Client: The target is D,D-heptose 1,7-bisphosphate phosphatase from the Bacteroidota/Chlorobiota group: MPDNKAIFFDRDGIINYRIVGGYVESKHQFKFIPDFFDLFYLIKKIGYLAIIISNQQGVGKGILSLEDLEQIHSYMQKRLIDIFGFGFDDIYYCTDLTGSGSFRRKPNHGMLLEAIEKWNIDPKSSYMIGDSLTDVIAGKKAGTKTILINHYLTEKPVEADYLFKNLYQVADFLI

The starting nanobody, numbered sequentially, is: EVQLVESGGGLVQAGGSLRLSCVASGINSDLDAVAWYRQPPGNERDWVATILRRGTFYADSVKGRFTVSRDNAKNTLYLQMNSLEPEDTATYYCWDALRDIWGQGTLVTVSS

Consultant: All structures and binding outcomes here are model predictions, not measurements.

Client: What do the nanobody mutations R54F in CDR2 and W95Q in CDR3 do together?

Consultant: Computed binding goes down. In the starting design, our baseline, R54 forms a salt bridge with target D172, while W95 lies against target R79, D82 and I83. The variant cannot be placed reliably on the target. Losing either the charge or the large ring could be responsible.

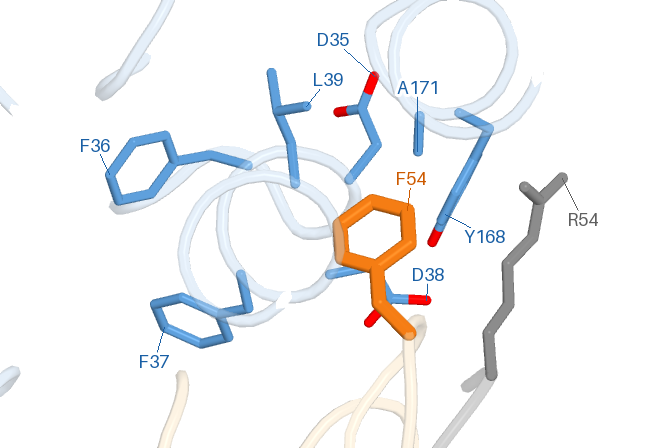
R54F overlaid on the baseline pose near target D38 and Y168, with the old side chain gray, the new one orange and target residues blue. Each close-up shows one of several predicted models, with close polar atoms joined by dashes; a bond that most other predictions lack is treated as absent in the text.

Client: How about D32S in CDR1 with F57Y in CDR2?

Consultant: Predicted affinity falls. Baseline D32 touches target P34, and F57 sits among target Y41, I83 and F84. A hydroxyl may be unwelcome in that greasy patch, but the variant's placement is uncertain and the two effects cannot be separated.

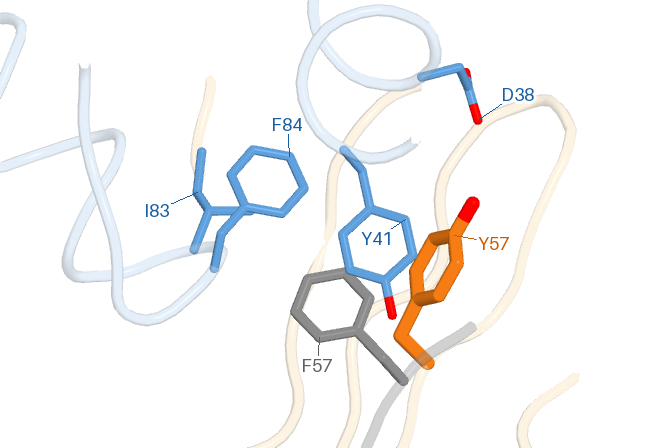
F57Y beside target Y41, I83 and F84.

Client: And D100Q alone, in CDR3?

Consultant: It lowers computed binding and leaves no dependable pose. D100 only grazes target Y75 and R79, so direct contact explains little, though its negative charge may help attract that arginine.

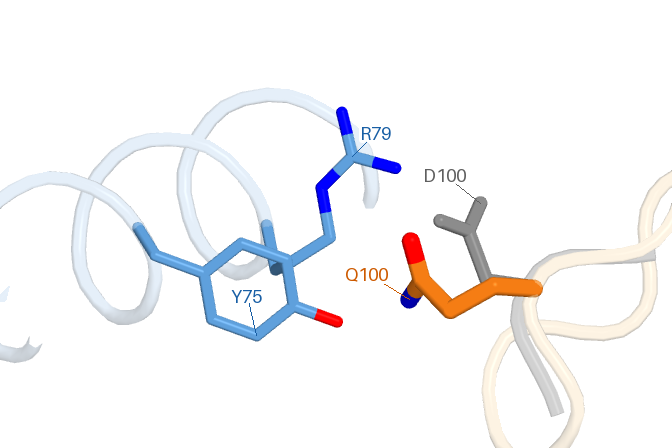
D100Q overlaid on the baseline pose near target Y75 and R79.

Client: What if F57Y is paired with its CDR2 neighbor, T56L?

Consultant: Predicted affinity falls here too. T56 just brushes target Y41, and where the new side chains would sit is unclear. Both variants containing F57Y do worse, which casts suspicion on the tyrosine without isolating it.

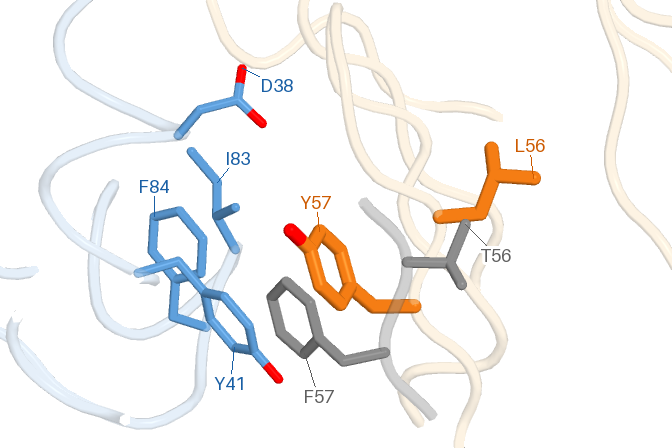
T56L and F57Y near target Y41, I83 and F84.

Client: What happens with R53E and R54I in CDR2?

Consultant: Computed binding drops. Baseline R53 hydrogen-bonds to target Y168, and R54 contacts the target's acidic D38 and D172. Removing two positive charges and adding a negative one plausibly suits that surface poorly, although there is no trustworthy structure to confirm it.

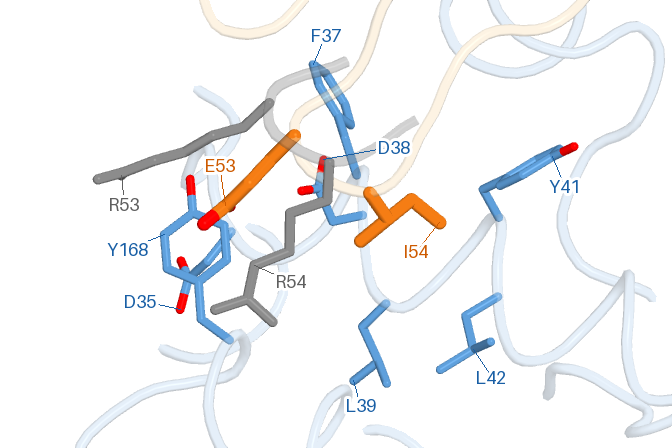
R53E and R54I overlaid on the baseline pose near target D35, D38 and Y168.

Client: Back in CDR3, what about D100G?

Consultant: Predicted affinity goes down, and the binding geometry is again unresolved. Glycine and glutamine differ greatly, yet both remove the charge near target R79. That suggests the aspartate matters more than its light contact implies. The starting design remains the baseline.

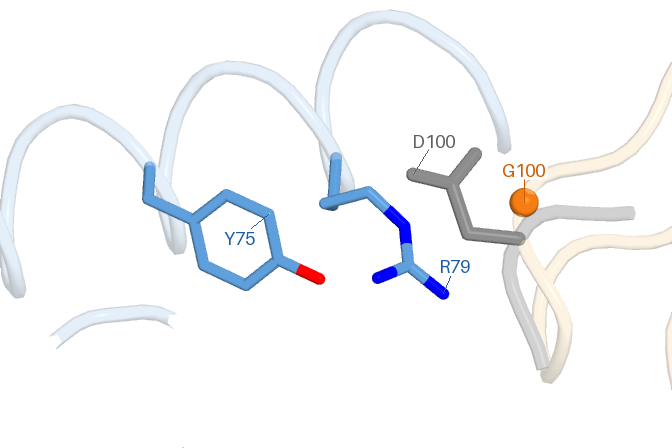
D100G near target Y75 and R79.

Client: What does G55F do in CDR2?

Consultant: Computed binding goes up sharply. Glycine has no persistent contact with the target, whereas phenylalanine rests against target D38, Y41 and L42. The ring probably buries helix surface that was left uncovered. The nanobody's R53 also gains a backbone hydrogen bond to target D38. This variant becomes the baseline.

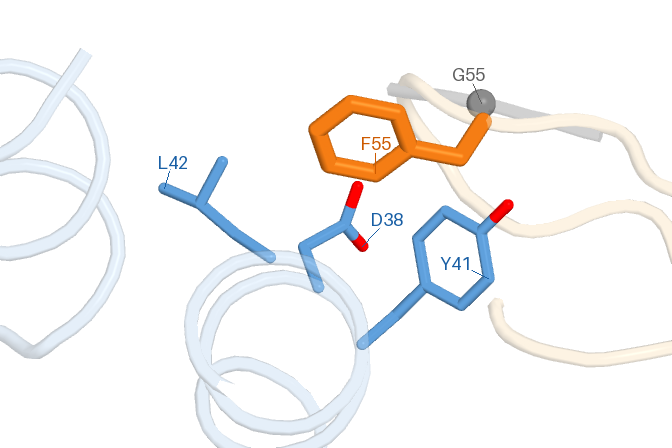
G55F with target D38, Y41 and L42.

Client: On that baseline, how does F57A in the same loop fare?

Consultant: Predicted affinity falls steeply. F57 spans target Y41 and F84, but alanine reaches only Y41. This single mutation suggests that the position needs enough hydrophobic bulk to cover both aromatic residues, even with F55 nearby on the nanobody.

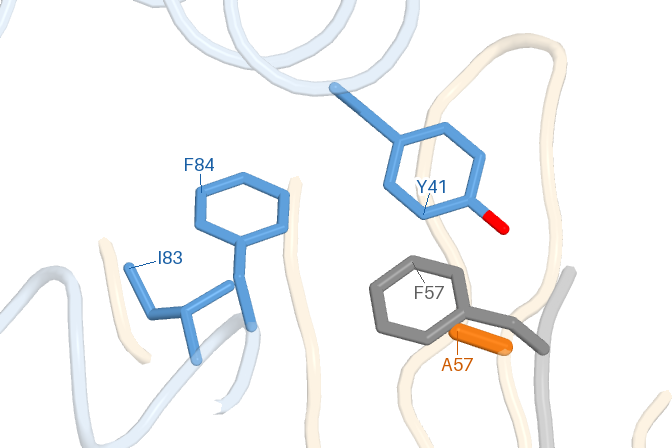
F57A with target Y41, I83 and F84.

Client: And D32N in CDR1?

Consultant: Computed binding is essentially unchanged. Asparagine touches target P34 as aspartate does, so the charge seems dispensable there. The hydrogen bond from nanobody R53 to target Y168 disappears without an evident net cost. The baseline keeps D32.

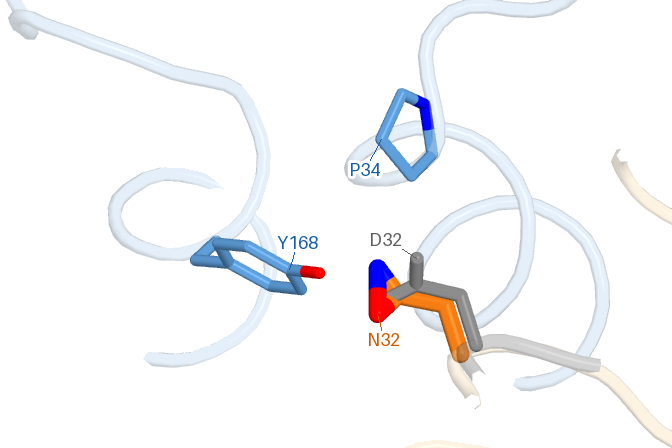
D32N with target P34 and Y168.

Client: What about L52F in CDR2?

Consultant: There is a large fall in predicted affinity. L52 nestles among target F37, D38, Y41 and F84, while the variant has no reliable placement. A bigger, rigid ring may simply not fit a space that leucine already fills.

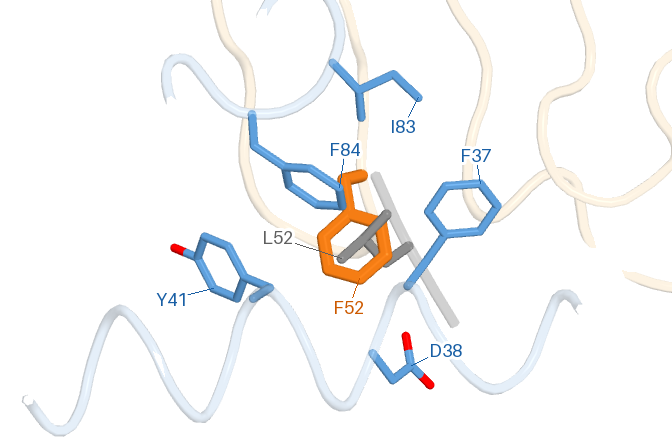
L52F among target F37, D38, Y41 and F84.

Client: How does R54W, further along that loop, compare?

Consultant: Predicted affinity rises. Tryptophan gives up the salt bridge to target D172 and a hydrogen bond to the backbone of target Y168, and nanobody R53 loses its own hydrogen bond to Y168. However, W54 keeps the backbone hydrogen bond to target D38 and lies across D38, Y168, A171 and D172. Broad packing apparently outweighs the lost polar contacts. Arginine is therefore not essential here, and the earlier losses with R54F and R54I could reflect their partner mutations or their smaller side chains. R54W joins the baseline.

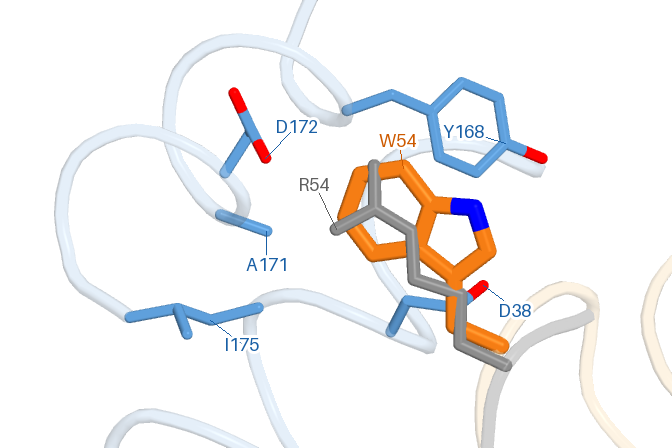
R54W with target D38, Y168, A171 and D172.

Client: What about R53F next door?

Consultant: Computed binding goes down a long way. R53 leans on target Y168 and hydrogen-bonds through its backbone to target D38. The phenylalanine variant has no convincing pose, so the cause is uncertain. A flexible, positive side chain may suit this acidic neighborhood, which would also fit the variant containing R53E.

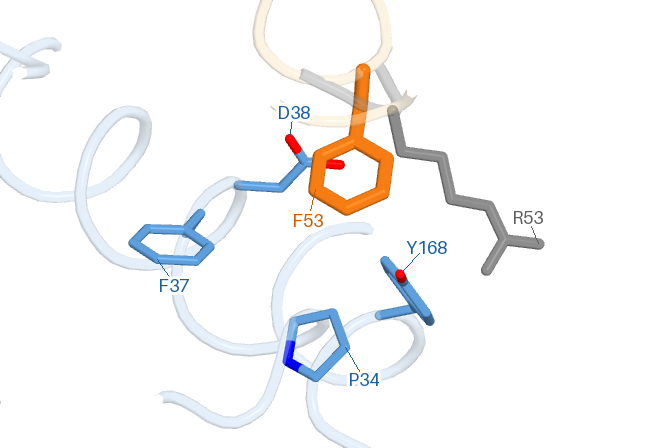
R53F near target P34, F37, D38 and Y168.

Client: And L52K, also in CDR2?

Consultant: Predicted affinity plunges. In this baseline, L52 contacts target F37, D38 and F84. Lysine might seem a partner for D38, but it would probably bury a charge between two phenylalanines. That remains an inference, because the variant's position on the target is unsettled.

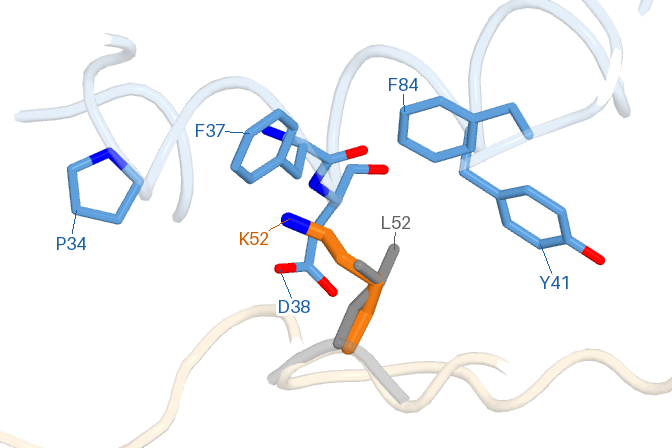
L52K overlaid on the baseline pose near target F37, D38 and F84.

Client: What do D32Q and A33V do together in CDR1?

Consultant: Computed binding goes up, and both are carried forward. Q32 preserves the contact with target P34. V33 keeps alanine's contact with target F37 and also reaches target I83. The extra hydrophobic packing is a plausible explanation, but neither mutation appears alone, so the credit belongs to the pair.

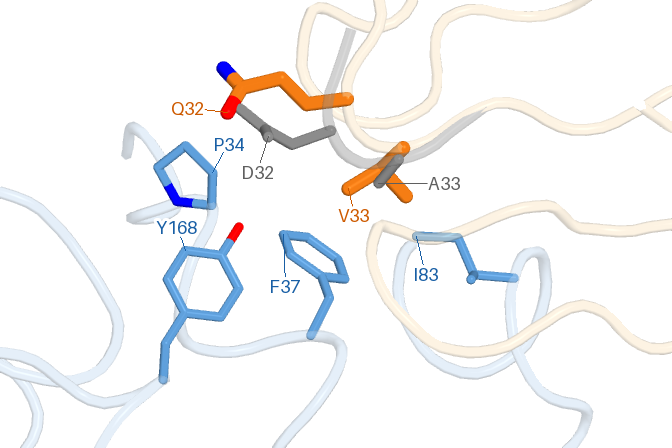
D32Q and A33V with target P34, F37 and I83.

Client: How does L52I in CDR2 turn out?

Consultant: Predicted affinity falls, though less than with phenylalanine or lysine. Isoleucine touches the same target residues as leucine, F37, D38 and F84, so the contacts do not explain the loss. Branching closer to the backbone may fit less comfortably. L52 stays.

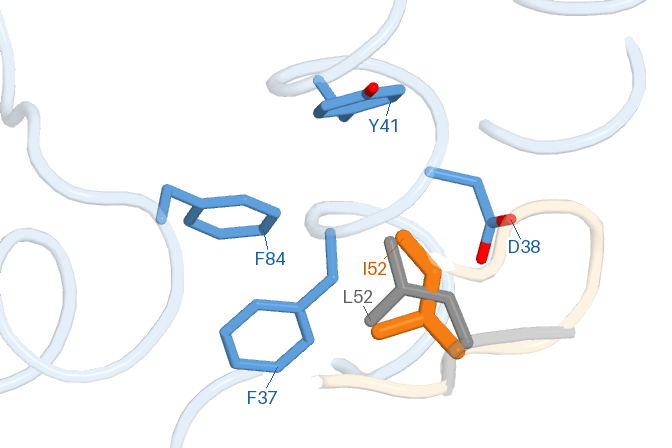
L52I among target F37, D38, Y41 and F84.

Client: Which design is best overall?

Consultant: The one carrying D32Q, A33V, R54W and G55F. Its computed binding is far above that of the starting design, and its interface is predicted with confidence.

Its sequence is: EVQLVESGGGLVQAGGSLRLSCVASGINSDLQVVAWYRQPPGNERDWVATILRWFTFYADSVKGRFTVSRDNAKNTLYLQMNSLEPEDTATYYCWDALRDIWGQGTLVTVSS

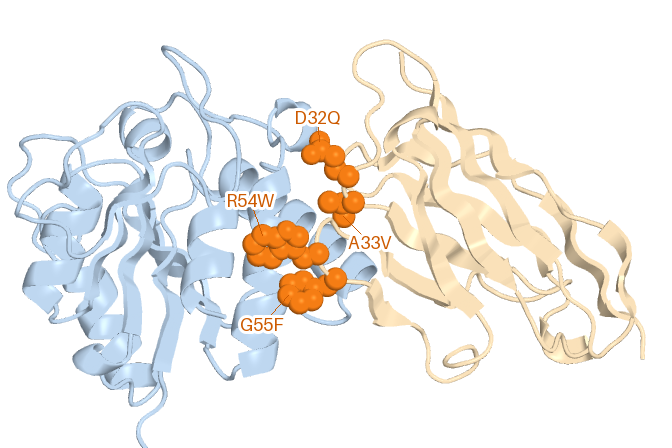
The final complex, with the target pale blue, the nanobody pale orange and the mutated side chains as orange spheres.

Client: So what does this target want from a binder?

Consultant: The predictions favor well-fitted hydrophobic coverage of its helices, led by CDR2. That means phenylalanine at 55 against target Y41 and L42, phenylalanine at 57 across target Y41 and F84, and tryptophan at 54 over target Y168, A171, D172 and I175. Leucine is preferred at 52, between target F37 and F84. In CDR1, valine at 33 paired with glutamine at 32 is favored, and position 32 tolerates losing its charge.

Polar contacts surround that patch. The predictions favor keeping R53 beside target D38 and Y168, and D100, which forms a salt bridge with target R79 in the final model. The nanobody's W95, A97 and L98 add packing, and its framework Y37 and T50 hydrogen-bond to the backbone of target D82 and I83, although no variant isolates their contributions.

The predictions argue against shrinking 57, putting a ring, a positive charge or different branching at 52, replacing R53 with phenylalanine, or neutralizing D100. Aromatic bulk appears to pay where there is target surface left to cover, and to cost where the fit is already close.